# Editing a minibinder against angio-associated migratory cell protein

The target is angio-associated migratory cell protein from Mesangiospermae, possibly a single domain of it.

Target sequence: MNVMFQIYGAGLSPWAATGGMDQKLIVWDLQHSLPRCTCEHKEGVACLSWLGSSKYVATGCVDGKVRVWDSLSGDCVRIYSGHSDAIQSLAVSANGDFLVSVSIDGTARVFEIAEFQ

Starting binder: SNADKKLAKELEKILKSAMKLLKEILADPNMSAKERFAKKSEAGVYVLQAIERLGNLPIGSPEHKQILSIIMEVADLNKKVQQ

Backbone model:
Amino acid sequence: MNVMFQIYGAGLSPWAATGGMDQKLIVWDLQHSLPRCTCEHKEGVACLSWLGSSKYVATGCVDGKVRVWDSLSGDCVRIYSGHSDAIQSLAVSANGDFLVSVSIDGTARVFEIAEFQ
Amino acid sequence: SNADKKLAKELEKILKSAMKLLKEILADPNMSAKERFAKKSEAGVYVLQAIERLGNLPIGSPEHKQILSIIMEVADLNKKVQQ
């Protein structure tokens, strides 16, 4: 069983995002011990990252797609295609404007994410 | 309560196991990608178990605050592993 996690919100109510081979992204309000939403995937979640200080979480999936989720509604609001193999990692630029994905296909892609604030 | 203290001790042990795995990754810069992924995933399972059971501690109790603090410490280690 594979599980990845990232925690956001030092100094605010901390939220956790968890995802893995169960094909679910779950966002948790840790201070109130409540799951906020569950975001279903069709394939395993290989990596995830909060988009800066925003409510948005990006997931990298074994299908090679990068998805952006609204953690309040649980809706997928963007899908980035282009990788031909599983996503290995995601990173957000220091200024929050760009998301970088790295794939087993040997490439990296850069996406503009400034609108996700 | 004695039940809350017992649960907190169990969760602390689980979270310490996750921390050990993450520290092993940081201590070995030559670890294979396969082994690194397996240890990150196992640590993630422990963290998820702790998050799920955190809800059994009363909000605002010393035990809840203690465990939440340890979870945040694990999160800091995890961030270092991602670098």
């Amino acid at each position: 069983m594979n599980v990845m996690f990232q925690i956001y919100g030092a100094g605010l109510s901390p939220w956790a995002a968890t995802g893995g081979m169960d094909q679910k992204l779950i966002v948790w309000d840790l201070q109130h011990s409540l799951p906020r939403c569950t975001c279903e995937h069709k394939e395993g979640v290989a990596c995830l990252s909060w988009l800066g200080s925003s409510k948005y979480v990006a997931t990298g999936c074994v299908d090679g797609k990068v998805r952006v989720w609204d953690s309040l509604s649980g809706d997928c609001v963007r899908i980035y295609s282009g990788h031909s193999d599983a996503i290995q990692s995601l990173a957000v630029s220091a200024n929050g404007d760009f998301l970088v994905s790295v794939s087993i296909d040997g490439t990296a892609r850069v996406f503009e994410i400034a609108e996700f604030q | 309560s004695n039940a809350d203290k017992k649960l907190a001790k169990e969760l602390e042990k689980i979270l310490k196991s996750a921390m050990k795995l993450l520290k092993e990754i940081l201590a070995d810069p030559n670890m294979s990608a396969k082994e690194r992924f397996a240890k990150k995933s196992e640590a993630g399972v422990y963290v998820l178990q702790a998050i799920e059971r955190l809800g059994n501690l009363p909000i605002g109790s010393p035990e809840h605050k203690q465990i939440l603090s340890i979870i945040m410490e694990v999160a800091d280690l995890n961030k270092k592993v991602q670098q």

All structures and binding effects here are computed predictions, not measurements.

## 1. L54E and A75R

Binder L54 grazes target L30 and S33, and binder A75, in helix 3, packs against target I7. Does this mutant bind better or worse than the starting design?

Prediction: Worse; binding drops. The mutant cannot be placed reliably on the target. Either new charge may suit its largely nonpolar surroundings poorly, and arginine may also be too long.

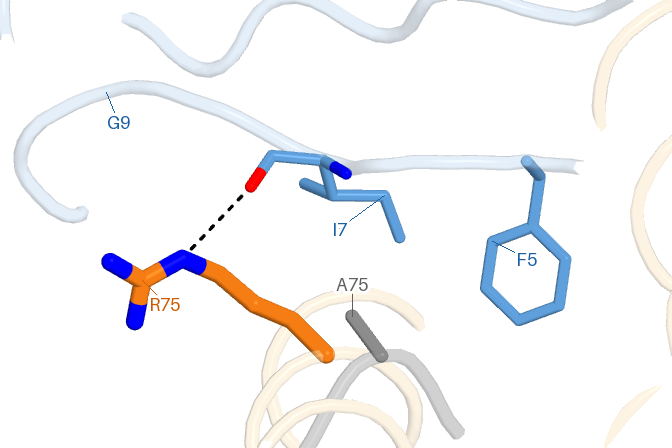
A75R beside target F5, I7 and G9, with the old side chain gray, the new one orange and target residues blue. Throughout, dashed lines are the polar contacts of just the one model drawn; the text goes by what most predictions agree on, which may be fewer bonds.

## 2. G44Y and I51W

In helix 2, G44 lightly touches target V3 and F5, while I51 rests on target W28 and L30. Does this mutant outperform the working design?

Prediction: No, it underperforms by a wide margin. No dependable binding arrangement emerges, perhaps because the large rings hold the helix off the target.

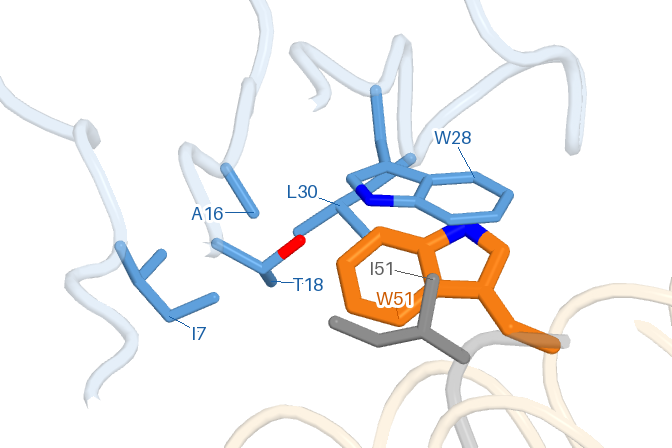
I51W with target I7, A16, T18, W28 and L30.

## 3. K40L, I59V and A75F

K40 brushes target V3, the loop residue I59 leans on target H32, and A75 meets target I7. Should this count as a gain-of-binding mutant?

Prediction: No, it loses binding. Its position on the target is uncertain. Crowding by F75 is plausible, but the edits cannot be separated.

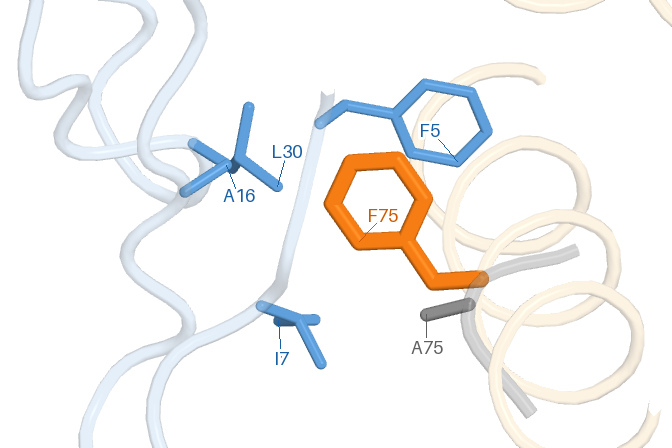
A75F with target F5, I7, A16 and L30.

## 4. A75G

This edit removes the methyl group that packs against target I7. True or false: the mutant binds less tightly than the working design?

Prediction: False; it binds far more tightly. G75 only skims target F5 and I7, so added contact is not the explanation. Losing the methyl may let helix 3 settle against this strand, which would fit the setbacks with arginine and phenylalanine. A75G joins the working design.

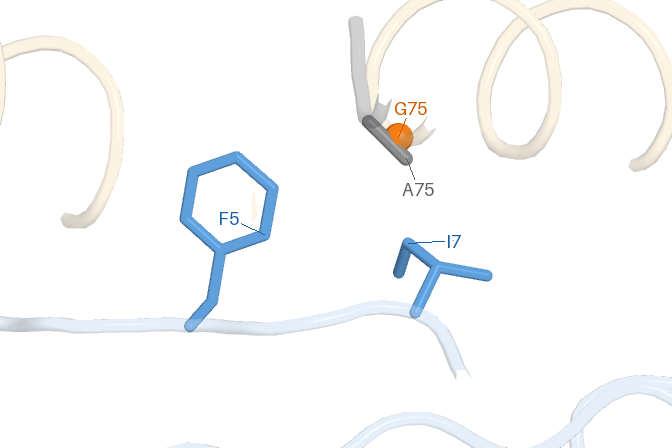
A75G with target F5 and I7.

## 5. L54N

L54, in helix 2, makes only glancing contact with target L30 and S33. Does the asparagine mutant bind the target better or worse than the working design?

Prediction: Neither; it is about the same. N54 just reaches target S33, suggesting that the leucine contributes little. The edit is not kept.

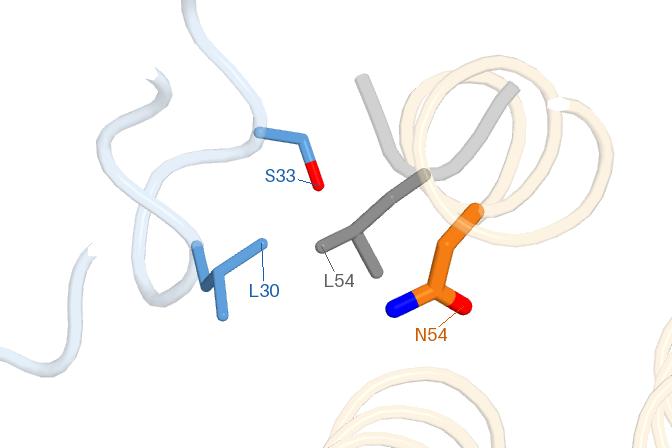
L54N with target L30 and S33.

## 6. G44F, L48D and E52D

G44 grazes target V3 and F5, L48 packs against target V3, T18 and W28, and E52 now only brushes that tryptophan. Does this mutant outperform the working design?

Prediction: No, it falls far short. No reliable complex is found. Burying aspartate in a hydrophobic patch is probably costly, and a ring at 44 may not fit.

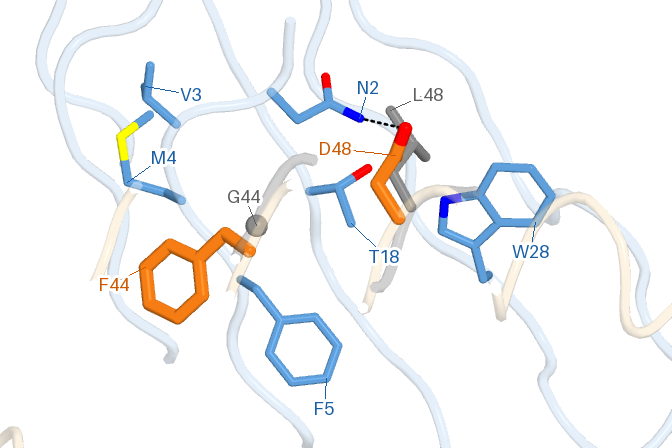
L48D and G44F with target N2, V3, M4, F5, T18 and W28.

## 7. K40L

K40, in helix 2, has slight contact with target V3. Is leucine here a gain-of-binding edit?

Prediction: No, binding is neutral. L40 skims target V3 and M4, while binder S41 loses its hydrogen bond to the target V3 backbone. The leucine seems too peripheral to help and is left out. Its neutrality points toward the other edits in mutant 3.

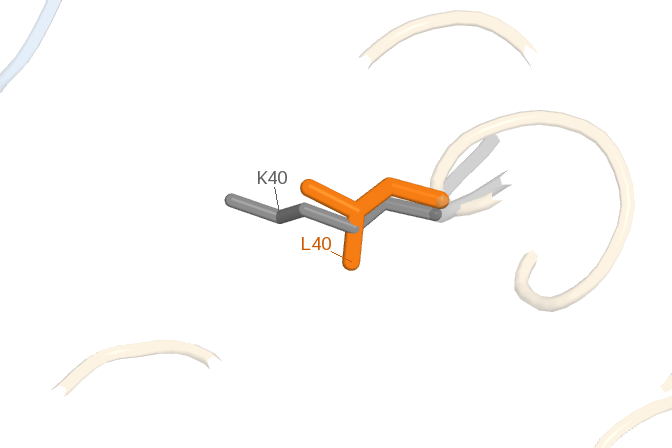
K40L, with no target residue close enough to be drawn.

## 8. F37Y, G44S and E52M

F37 packs against target N2 and M4, G44 lightly touches target V3 and F5, and E52 grazes target W28. True or false: this mutant binds less tightly?

Prediction: True, it binds less tightly. Y37 shifts to target M1, packing there and hydrogen bonding to its backbone. S44 and M52 press more closely on their neighbors, but binder S41 loses its bond to target V3. Even serine may crowd position 44, though no mutant tests that alone.

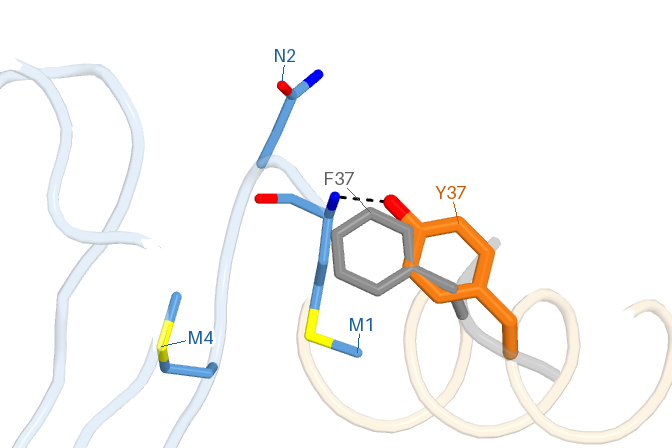
F37Y with target M1, N2 and M4.

## 9. F37Y and L48F

F37 lies against target N2 and M4, and L48 against target V3, T18 and W28. Does this mutant bind better or worse than the working design?

Prediction: Better; binding improves. Y37 packs on target M4 and hydrogen bonds to the backbone of target A46. F48 keeps the leucine's partners and also reaches target I26, probably filling the patch more completely. Either edit could be responsible, and both are carried forward.

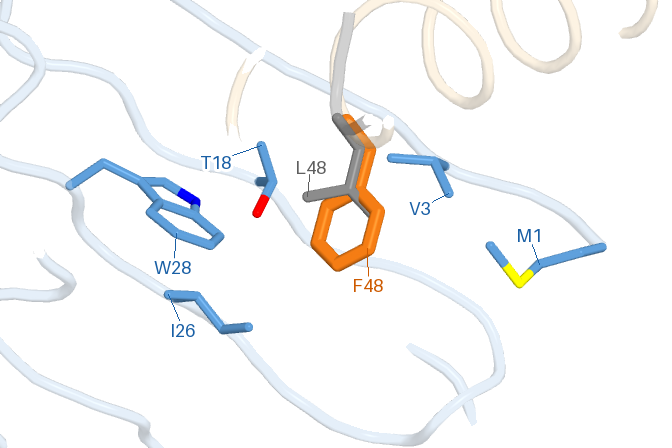
L48F with target M1, V3, T18, I26 and W28.

## 10. V45S, L54N and G55A

In helix 2, V45 packs against target V3, L54 grazes target L30 and S33, and G55 brushes the same serine. Does this mutant outperform the working design?

Prediction: Yes, it outperforms it. S45 skims target M1 and V3, N54 and A55 skim target S33, and binder F48 gains packing on target M1. However, binder S41 loses its hydrogen bonds to target N2 and V3, and binder L68 leaves target P14.

The contacts do not clearly explain the gain. L54N alone is neutral in mutant 5, so a smaller residue at 45 or a helix-favoring alanine at 55 may matter more. All three edits are kept.

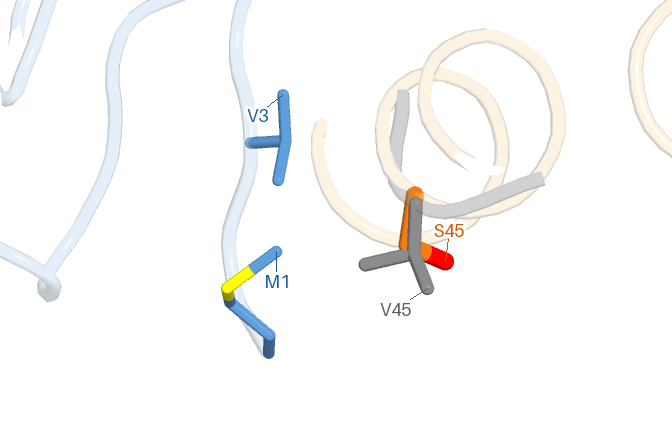
V45S with target M1 and V3.

## 11. I51F, L68I and Q82H

I51 rests on target W28 and L30. In helix 3, L68 also meets target L30, and Q82 grazes target Q6. Is this a gain-of-binding mutant?

Prediction: No, it loses a great deal of binding. Yet F51 adds target I7, A16 and T18, I68 keeps target L30, and binder S41 regains its bond to target V3. H82 has no lasting contact. The ring may wedge the surfaces apart, or β-branched isoleucine may strain helix 3.

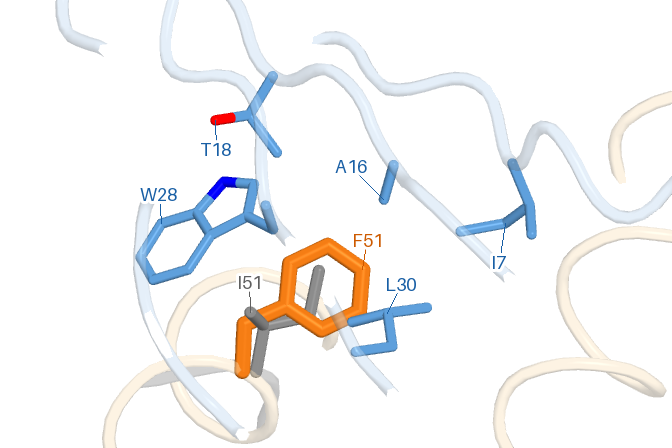
I51F with target I7, A16, T18, W28 and L30.

## 12. N2P

Binder N2, at the start of helix 1, has no lasting target contact. True or false: proline here makes the binder hold less tightly?

Prediction: True, it binds less tightly. P2 also stays clear of the target, so contacts offer no explanation. An indirect effect on the start of the helix is possible.

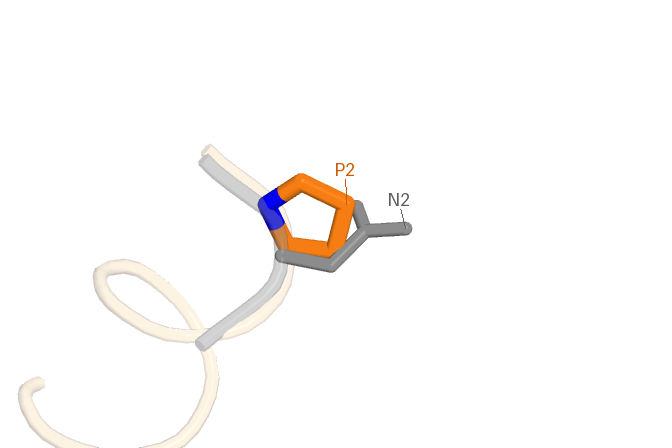
Binder N2P, with no target residue close enough to be drawn.

## 13. Y37L, I59Y and K79E

Y37 engages target M4 and the A46 backbone, I59 leans on target H32, and K79 brushes target I7. Does this mutant bind better or worse?

Prediction: Worse; binding drops sharply. Y59 packs on target Q31 and H32 and hydrogen bonds to Q31, while E79 packs on and bonds to target Q6. But L37 loses the backbone bond and only grazes target M4, which binder K40 also stops packing against. Those losses may outweigh the additions, or tyrosine may suit the loop poorly.

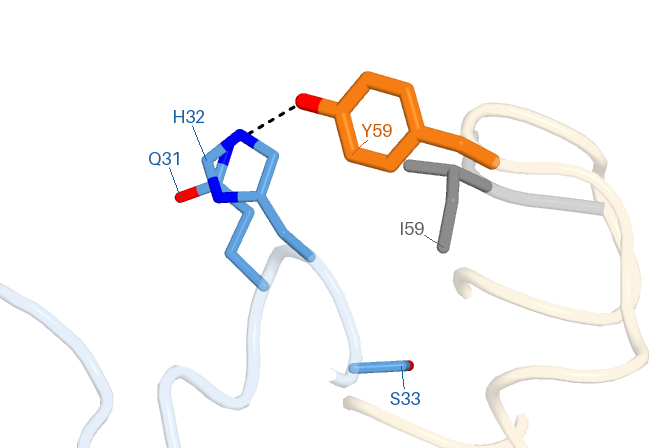
I59Y with target Q31, H32 and S33.

## 14. I51L and L68P

I51 packs against target W28 and L30, and L68 against target L30. Does this mutant outperform the working design?

Prediction: No, it underperforms badly. L51 keeps only target W28, P68 still meets target L30, and binder I59 leaves target H32. Hydrogen bonds form from binder S41 to target N2 and V3, and from binder N54 to target S33, evidently without compensating. Proline lacks a backbone NH and probably distorts helix 3.

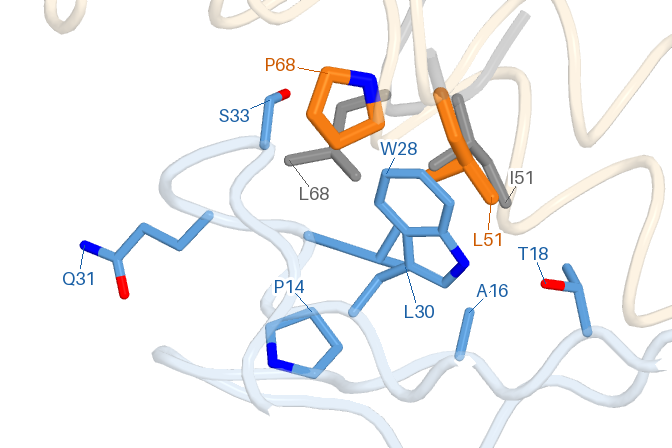
I51L and L68P with target P14, A16, T18, W28, L30, Q31 and S33.

## 15. F48T and I59Y

F48 spans target M1, V3, T18, I26 and W28, and I59 contacts target H32. Is this a gain-of-binding mutant?

Prediction: No, the loss is large. T48 only skims target V3 and T18, likely leaving the hydrophobic patch unfilled. Y59 again bonds to target Q31 and packs on Q31 and H32, but appears in another poor mutant and may share the blame.

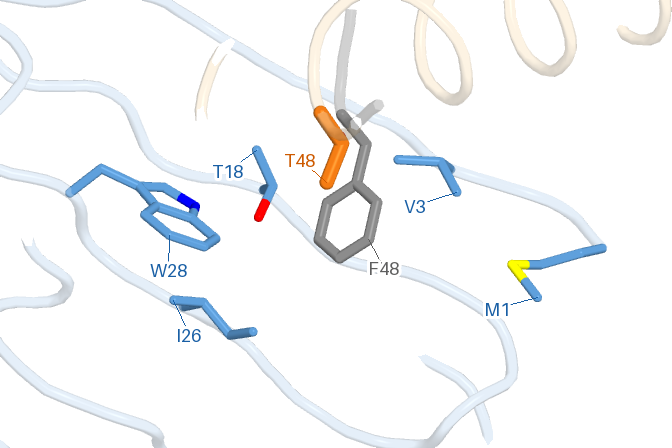
F48T with target M1, V3, T18, I26 and W28.

## 16. A33R

Binder A33, in helix 2, makes no lasting target contact. True or false: the arginine mutant binds less tightly?

Prediction: False; binding is roughly equal. R33 just reaches target Q88, probably too loosely to matter. The edit is not kept.

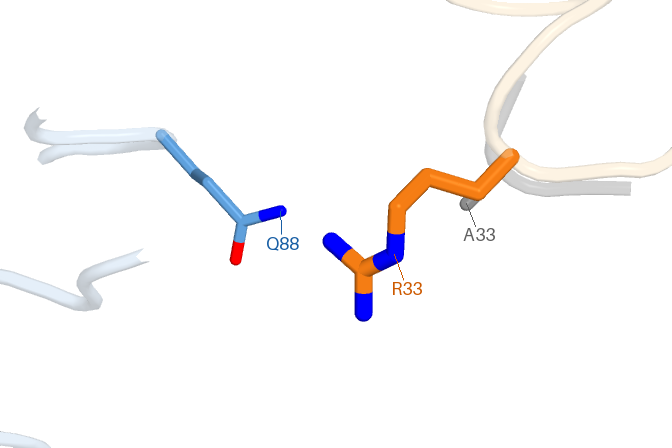
A33R with target Q88.

## 17. N54A

N54 lightly touches target S33. Does the alanine mutant bind the target better or worse than the working design?

Prediction: Neither; it is about the same. A54 keeps that faint contact, again suggesting a tolerant position. The working design retains N54.

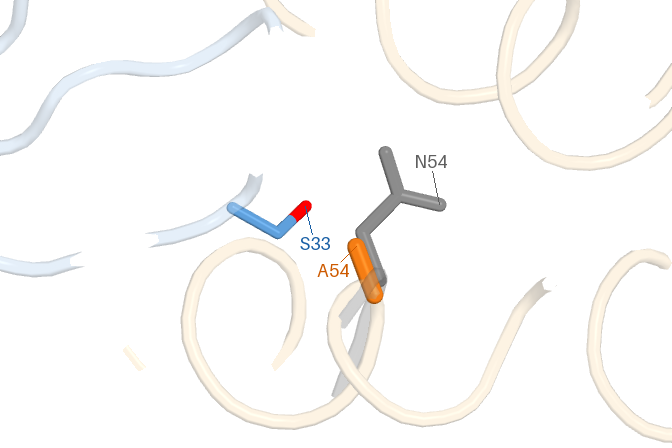
N54A with target S33.

## What does this target want from a binder?

The best design is mutant 10, carrying F37Y, V45S, L48F, L54N, G55A and A75G. It is predicted to bind far better than the start, with a confidently modelled interface.

Final binder: SNADKKLAKELEKILKSAMKLLKEILADPNMSAKERYAKKSEAGSYVFQAIERNANLPIGSPEHKQILSIIMEVGDLNKKVQQ

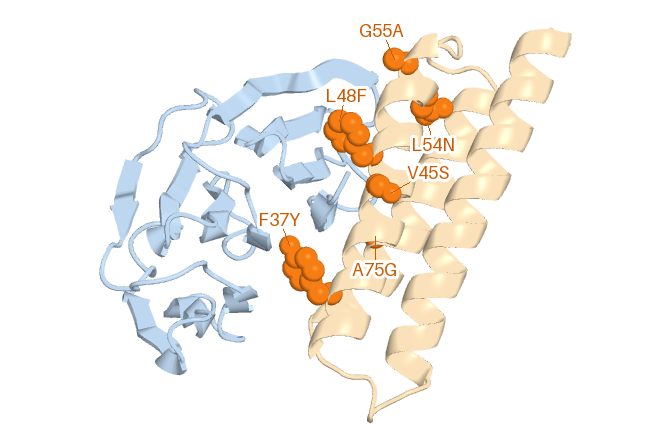
The final complex, with the target pale blue, the binder pale orange and side chains that differ from the start as orange spheres.

The predictions favor close hydrophobic packing on the target's strands. In binder helix 2, phenylalanine at 48 covers target M1, V3, T18, I26 and W28, and isoleucine at 51 meets target W28 and L30. Binder V47 and V74 flank target F5, while binder M72 covers target I7 and P14. Binder L68 and I59 add packing on target L30 and H32, respectively.

Hydrogen bonds complete the modelled interface: binder Y37 to the target A46 backbone, binder N78 to the target F5 backbone, and binder H64 to target S33.

The clearest predicted gain comes from glycine at binder position 75, and designs that keep glycine at 44 also fare best. Positions 33, 40 and 54 tolerate the single edits tried. The predictions disfavor bulk at 44 or 75, small polar residues at 48, rings at 51 or 59, and proline at 2 or 68, although most of that evidence comes from combined edits. They favor a snug fit over simply adding contacts or hydrogen bonds.